# Reshaping a minibinder against a Microbacterium acetyltransferase

The starting design was a 65-residue minibinder with a short opening strand and three helices. Its strand paired with a strand of the target, the [ribosomal protein bS18]-alanine N-acetyltransferase from Microbacterium, while its third helix lay across the target's sheet. All structures and binding outcomes here were computed, not measured.

Target sequence: MALENASFPDDAWSAESMASELGSEHGRYFVDEEDGRIVGYGGVRALVGAPDSDIQTIALDPAFRGQGRGRRMLRLLLDQARERGARETFLEVRDDNEAAQRLYLSEGFIEIGRRPRYYKGGIDAIIMKTGLAGRPSASSGTQTEGIADA

Starting binder: RIISLEELRKAILERAKGFPPETREIVIKKANEVFDEANSPGASPETAESLLQRFQEVYKESREQ

The predicted pose of the binder on its target:
């Protein structure tokens, strides 16, 4: 009974095979796990060879905020972008999210623009960027950050 | 600790191999749906919180069997 070959044509053409390859070429995504619980998630899009990259998301369980997890996730994502050859990283953050803005400013991001009423409720998106060349890597980093805010 | 989404997916799929076939198929389908959505660009903050909850559900299911 040779019915086990059904995976070949489906896997070879399948959208999941193409999407998996695109994901590995375009982005790197991570979860923050603590004692059997997923408490955070983040991702960066960095096309191999492209000079620009962008933070797709950084999200934390509210009960686990204020412990430096957002800064650690951010630094990891920036390292991933640098390893792929990016020179700059961009992001968009809600105008009403002061904690995230302070984190990004403390990590060297600067505001470069705004998209009016981009988010639900009429909230602007603040567009920020940072250069990657002078940053310490996560493996060689120091505890120079203050206390985590996200 | 922070681990890659691929590493989390592998761990879930590996544990699912020990489940009864019906349960295994359900867990794998849920995991693939959550991970495909997580790799989609442009997630809003509300979508990201929903993804966190769904990650936790799938991860917990993979550990409890």
């Amino acid at each position: 009974m040779a019915l086990e070959n059904a995976s070949f044509p489906d896997d070879a053409w399948s959208a999941e095979s193409m999407a998996s390859e695109l994901g590995s070429e375009h982005g790197r995504y991570f979860v923050d796990e603590e004692d059997g619980r997923i408490v955070g998630y983040g991702g960066v899009r960095a096309l191999v060879g492209a000079p620009d990259s962008d933070i797709q998301t950084i999200a934390l369980d509210p009960a686990f905020r204020g412990q430096g997890r957002g800064r650690r996730m951010l630094r990891l994502l920036l390292d991933q972008a640098r390893e792929r050859g990016a020179r700059e990283t961009f992001l968009e953050v809600r105008d009403d999210n002061e904690a995230a803005q302070r984190l990004y400013l403390s990590e060297g991001f600067i505001e470069i623009g705004r998209r009016p009423r981009y988010y639900k409720g009429g909230i602007d998106a603040i567009i920020m960027k940072t250069g990657l060349a002078g940053r310490p890597s996560a493996s060689s980093g120091t505890q120079t950050e203050g206390i985590a805010d996200a | 600790r922070i681990i890659s989404l691929e590493e989390l997916r592998k761990a879930i799929l590996e544990r699912a191999k020990g489940f009864p076939p019906e349960t295994r198929e359900i867990v794998i389908k849920k995991a693939n749906e959550v991970f495909d959505e997580a790799n989609s660009p442009g997630a809003s903050p509300e979508t990201a919180e929903s993804l966190l909850q769904r990650f936790q559900e799938v991860y917990k299911e993979s550990r409890e069997q």

Binder R1, I3 and L5 made backbone hydrogen bonds with target E33, V31 and Y29, respectively. Binder I2 nestled among target F30, D32, R72, M73 and L76. On the third helix, binder L52 covered target I38, V39, G40, L60 and D61, with binder L51 and F55 against target Y41.

## The paired strand and the helix beside it

The first candidate combined S4I, L5W and P41T, and its predicted effect on binding was strongly unfavorable. Binder I4 and W5 still met target F30 and Y29, but binder I2 lost target R72 and M73. The bulkier side chains may have shifted the strand, though no single replacement could be blamed.

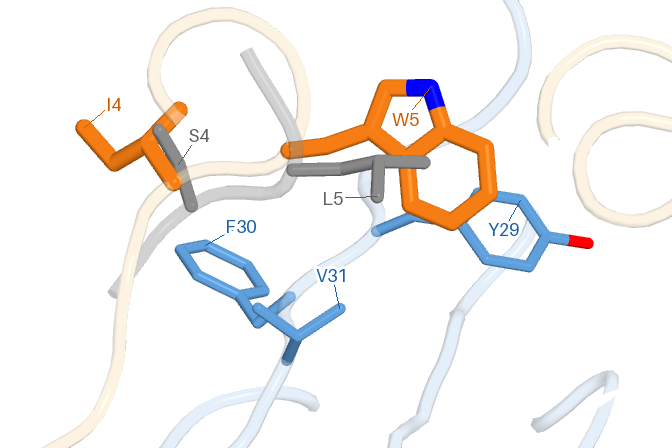
Binder L5W and S4I beside target Y29, F30 and V31, with old side chains gray, new ones orange and target residues blue. In every panel, a dashed line is a polar contact in that particular model; some don't hold up in repeat predictions, and the text doesn't count them.

With I2L, L8A and L52I, the binder was predicted to hold the target more loosely. Binder L2 lost target F30, the small A8 lost target I38, and I52 gave up target I38, V39 and D61 while reaching A59. Thinner hydrophobic packing was a plausible cause.

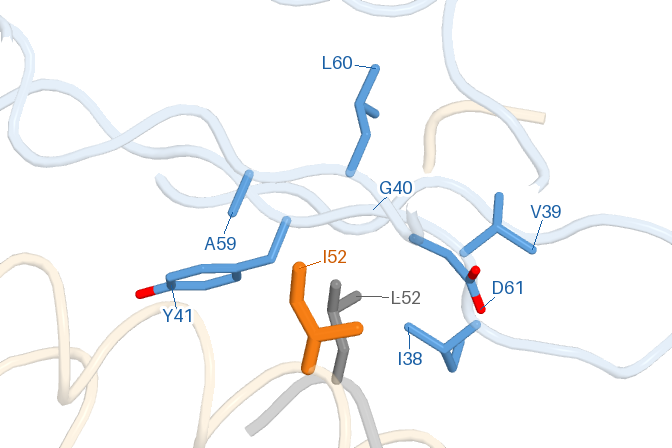
Binder L52I among target I38, V39, G40, A59 and L60.

I2M, Q56M and R63L likely made a far looser binder than the best design so far. The model could not place it reliably, so no new contacts explained the loss. Among the side chains replaced, binder Q56 had hydrogen-bonded to the backbone of target I38, which methionine's side chain is poorly suited to do.

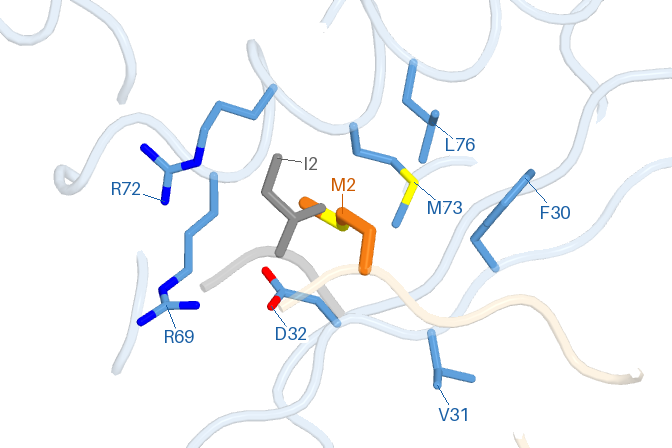
Binder I2M near target F30, D32, R72, M73 and L76.

A48N, L52I and F55V weakened predicted binding. Binder N48 gained a hydrogen bond to target T57, but V55 no longer reached target Y41, I52 traded some neighbors, and binder L8 lost target I38. The new polar contact apparently did not make up for the altered packing.

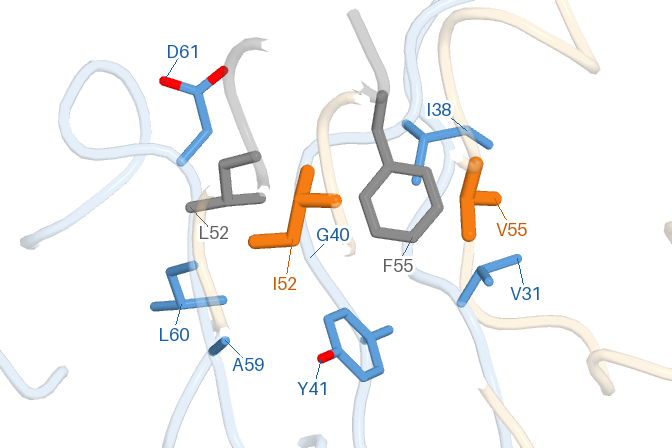
Binder L52I and F55V near target I38, G40, Y41 and L60.

## The polar rim

E49Q alone had essentially no effect on predicted binding. Binder E49 had formed a salt bridge with target R65, whereas the neutral Q49 hydrogen-bonded to the backbone of target L60. One polar contact seemed to stand in for the other.

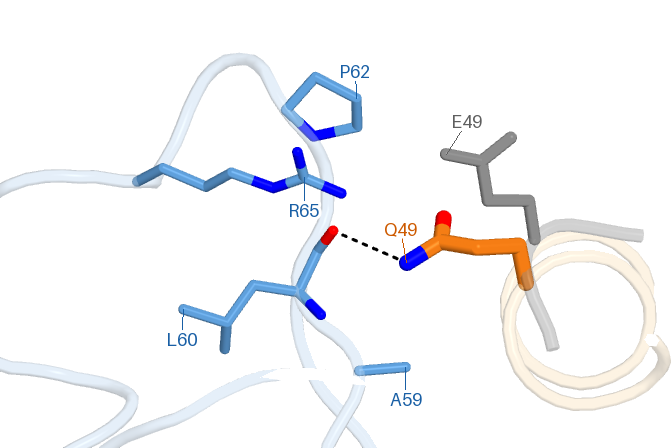
Binder E49Q near target L60, P62 and R65.

Once R1S, N39A and P41K were introduced, the modelled binder bound more loosely. Binder S1 kept the backbone bond to target E33 but lost the salt bridge, and binder F55 lost target I38. Binder positions 39 and 41 only grazed the target before and after, leaving the cause uncertain.

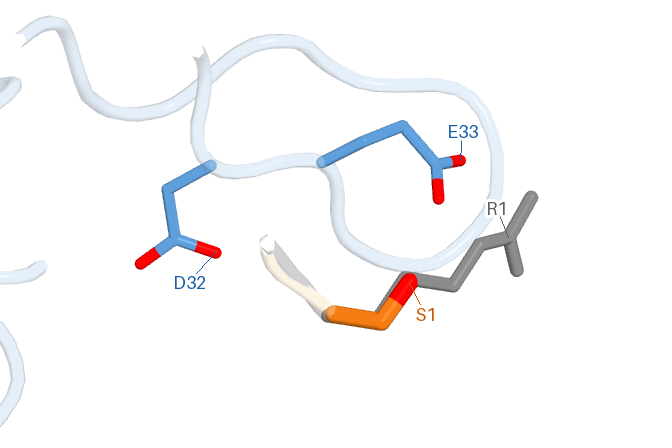
Binder R1S beside target D32 and E33.

R1S, F55L and Q56S likely made a tighter binder, and this became the best design so far. The salt bridge to target E33 disappeared again, so it was evidently dispensable here. Binder L55 kept target Y41, while S56 rested against target I38. Smaller side chains may have let the helix settle better, but the three replacements shared the credit.

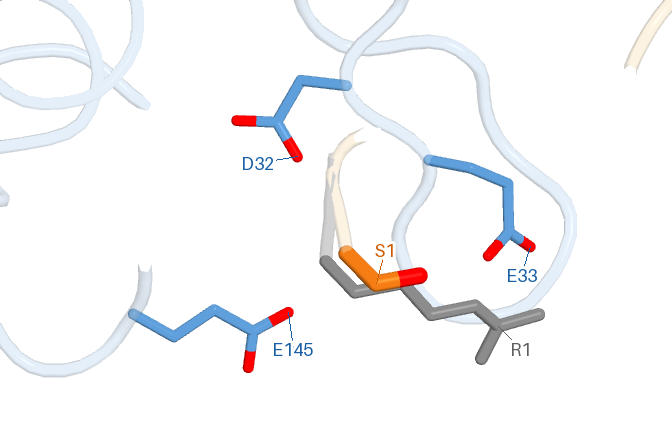
Binder R1S with target D32, E33 and E145.

## The hydrophobic contacts of helix and strand

L51I improved predicted binding and was carried forward. Both side chains touched target Y41, and binder N39 lost a contact with target Y29, so the contacts did not explain the gain. Isoleucine, which branches closer to the backbone, may simply have fitted the aromatic ring better.

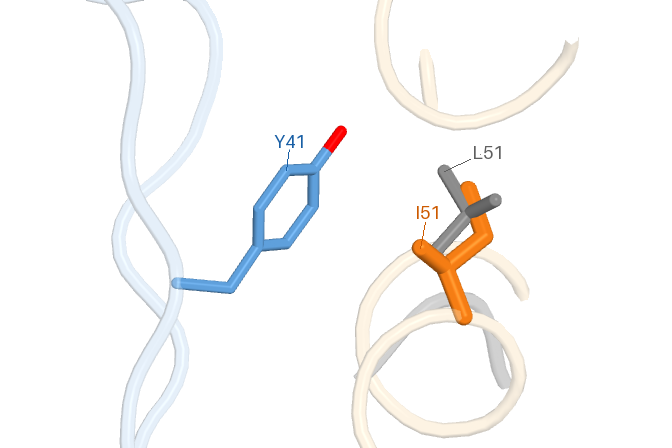
Binder L51I against target Y41.

P45K, I51L and L52I together were computed to be highly unfavorable. The binder adopted a different pose. Binder P45 had touched target R94 and Y119, but K45 met target Q56; L51 left target Y41, and I52 moved from its broad patch to target Y29 and Y41. This candidate also undid the preceding gain at position 51.

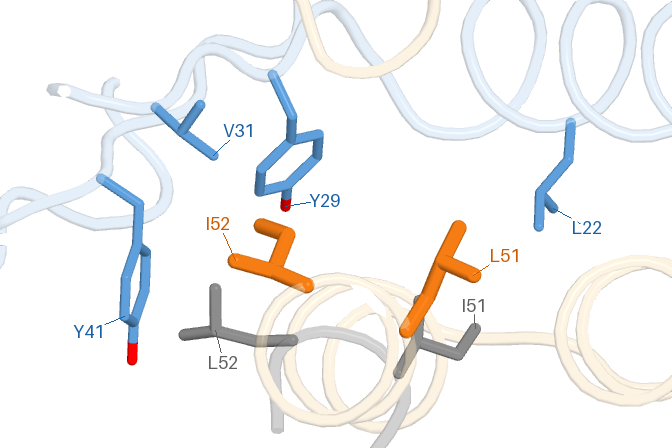
Binder L52I and I51L near target L22, Y29, V31 and Y41, with the old binder laid onto the new pose.

With I2P, the binder was expected to bind far more loosely. No dependable pose emerged. Proline restricts the backbone and has less reach than isoleucine, so it probably disturbed the strand pairing or left the site around target F30, M73 and L76 underfilled.

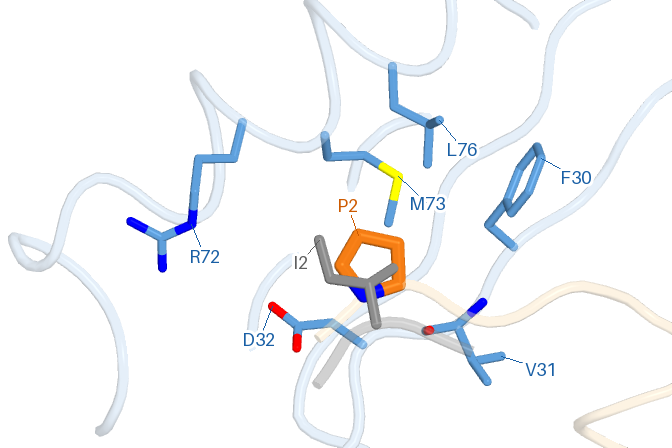
Binder I2P near target F30, D32, R72, M73 and L76.

L55N likely made a much looser binder than the best design so far. Its placement, too, was unreliable. Binder L55 had lain against target Y41, and putting a polar amide in this greasy region probably cost hydration without offering hydrogen bonds in return.

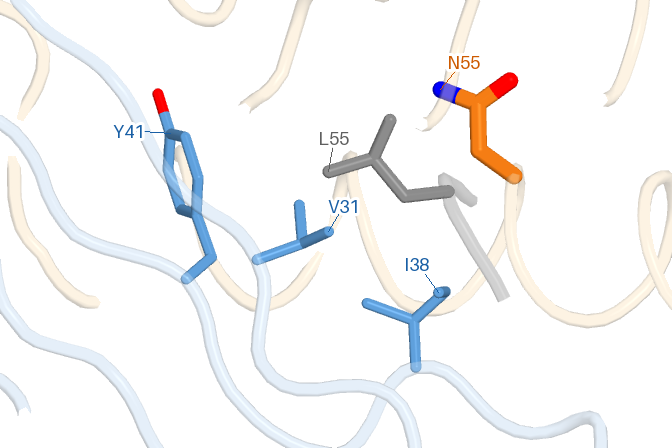
Binder L55N near target V31, I38 and Y41, with the variant laid onto the earlier design's pose.

L8Y left predicted binding about unchanged and was not kept. Binder Y8 touched target V31 and I38 just as leucine had, while binder Y59 lost a hydrogen bond to target E33. There seemed to be room for a ring, but no reward for it.

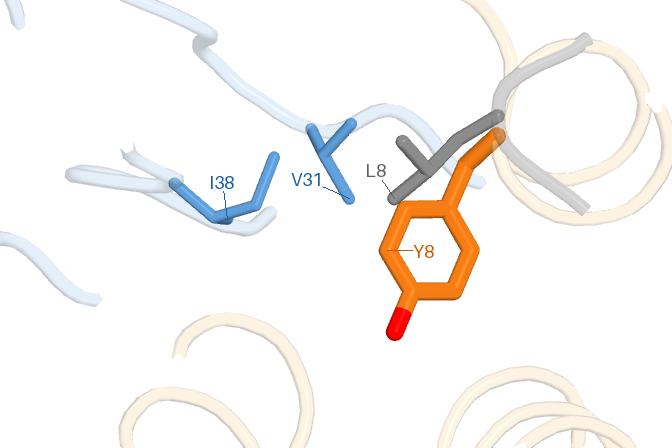
Binder L8Y beside target V31 and I38.

## The strand's end, the loop and the third helix

The predicted effect of S4V, L5I and E46R was sharply unfavorable. No trustworthy pose was found. Binder E46 had formed a salt bridge with target R94, so arginine could have turned attraction into repulsion. The two branched residues might also have upset the strand near target Y29 and F30.

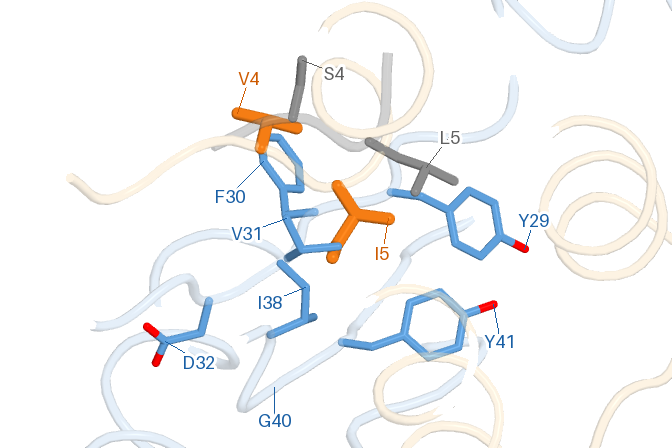
Binder L5I and S4V near target Y29, F30 and V31, with the variant laid onto the earlier design's pose.

Once S4P, G42P and E49Q were added, the binder was predicted to bind more tightly, making this the best design so far. Binder P4 kept target F30, P42 exchanged a backbone bond to target Q56 for contact with T57, and Q49 bonded to the backbone of target L60. Binder P41 also gained target Q56, and L55 gained target I38. Since E49Q had been neutral in an earlier background, the prolines may have helped by stiffening the chain, though neither was tested alone.

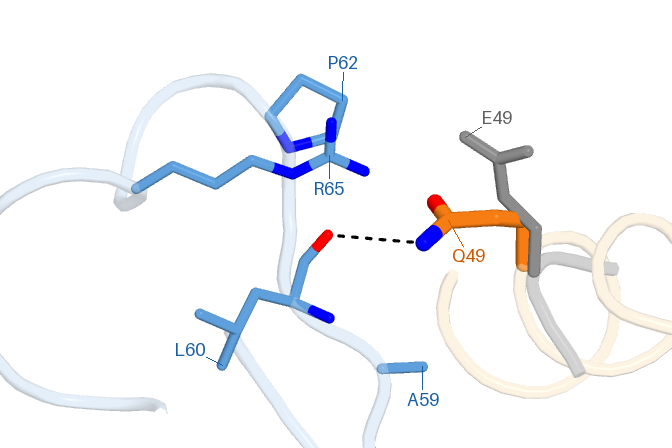
Binder E49Q beside target A59, L60, P62 and R65.

Q49E, L52I and L55V likely made the binder neither tighter nor looser, and were set aside. Binder E49 regained the salt bridge to target R65, I52 kept all its neighbors but target D61, and V55 only brushed target I38. New contacts between binder A38 and target Y41 may have compensated.

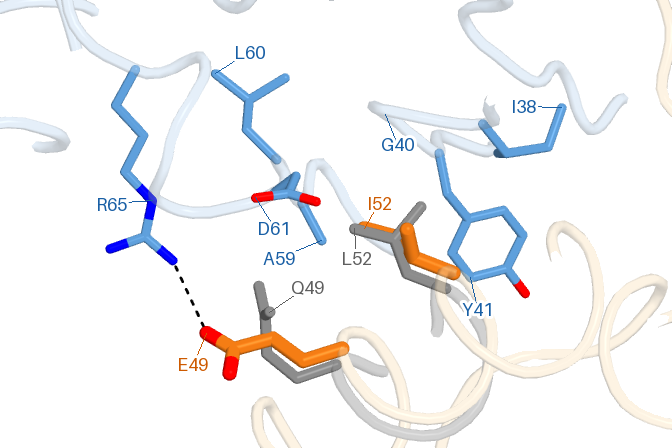
Binder L52I and Q49E near target I38, Y41, L60 and R65.

S1N, P4L and L52I had no clear effect on predicted binding and were not retained. Binder N1 added a hydrogen bond to target E33 as binder Y59 lost one, L4 still met target F30, and I52 lost only target I38. Isoleucine at 52 thus seemed tolerable, so the earlier losses could not be pinned on it alone.

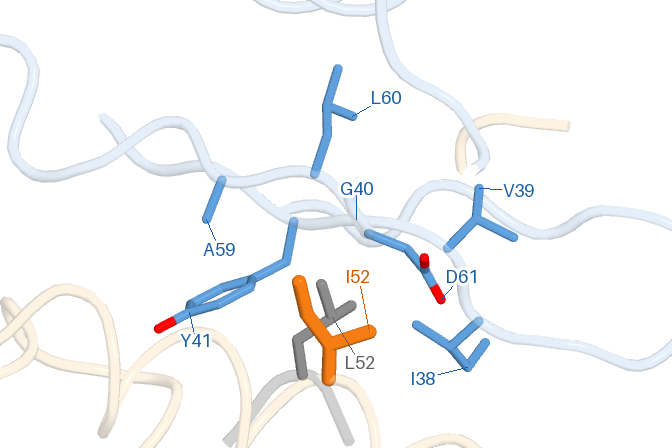
Binder L52I among target I38, V39, G40, Y41, L60 and D61.

For I2M, P4A and S56N, the computed result was little change, and the best design so far stood. Binder M2 lost target F30 but kept its other partners, A4 still touched F30, and N56 preserved the bond to the backbone of target I38. Methionine at 2 was therefore acceptable in this setting.

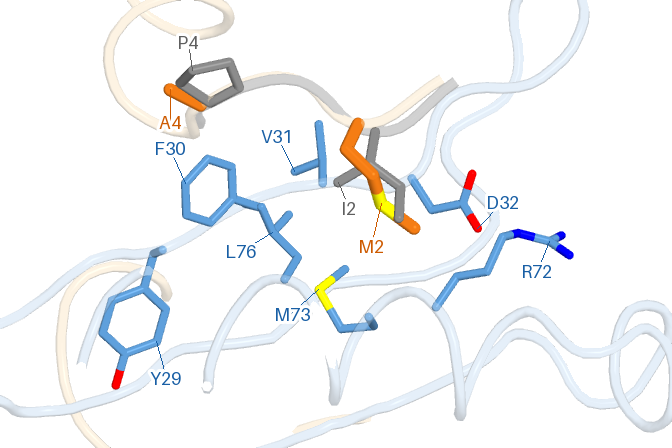
Binder I2M and P4A near target F30, D32, R72, M73 and L76.

## What this target wants

The best design overall carried R1S, S4P, G42P, E49Q, L51I, F55L and Q56S. It was predicted to bind far better than the start, with a confidently modelled interface.

Final binder: SIIPLEELRKAILERAKGFPPETREIVIKKANEVFDEANSPPASPETAQSILQRLSEVYKESREQ

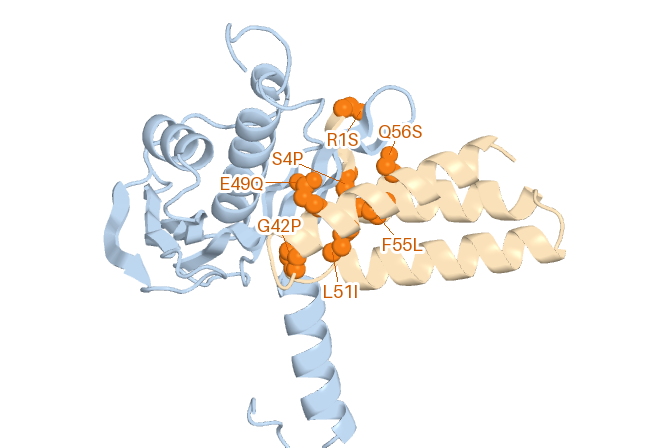
The whole final complex, with the target pale blue, the binder pale orange and side chains that differ from the start as orange spheres.

The predictions favored a binder strand whose positions 1, 3 and 5 paired with target E33, V31 and Y29, with a sizeable hydrophobe at 2 reaching toward target M73 and L76. Leucine or tyrosine at binder position 8 covered target V31 and I38. On the third helix, they favored isoleucine at 51 against target Y41, leucine or isoleucine at 52, and a nonpolar residue at 55. Serine or asparagine at 56 could bond to the backbone of target I38, while Y59 lay along target E33 and G36 through I38. Prolines at binder positions 4 and 42 appeared helpful as part of a group, and the salt bridges from 1 and 49 appeared optional.

The predictions argued most directly against proline at binder position 2 and asparagine at 55. Replacing L5, or placing positive charge at binder position 45 or 46 near target R94, also accompanied large predicted losses, but only alongside other replacements.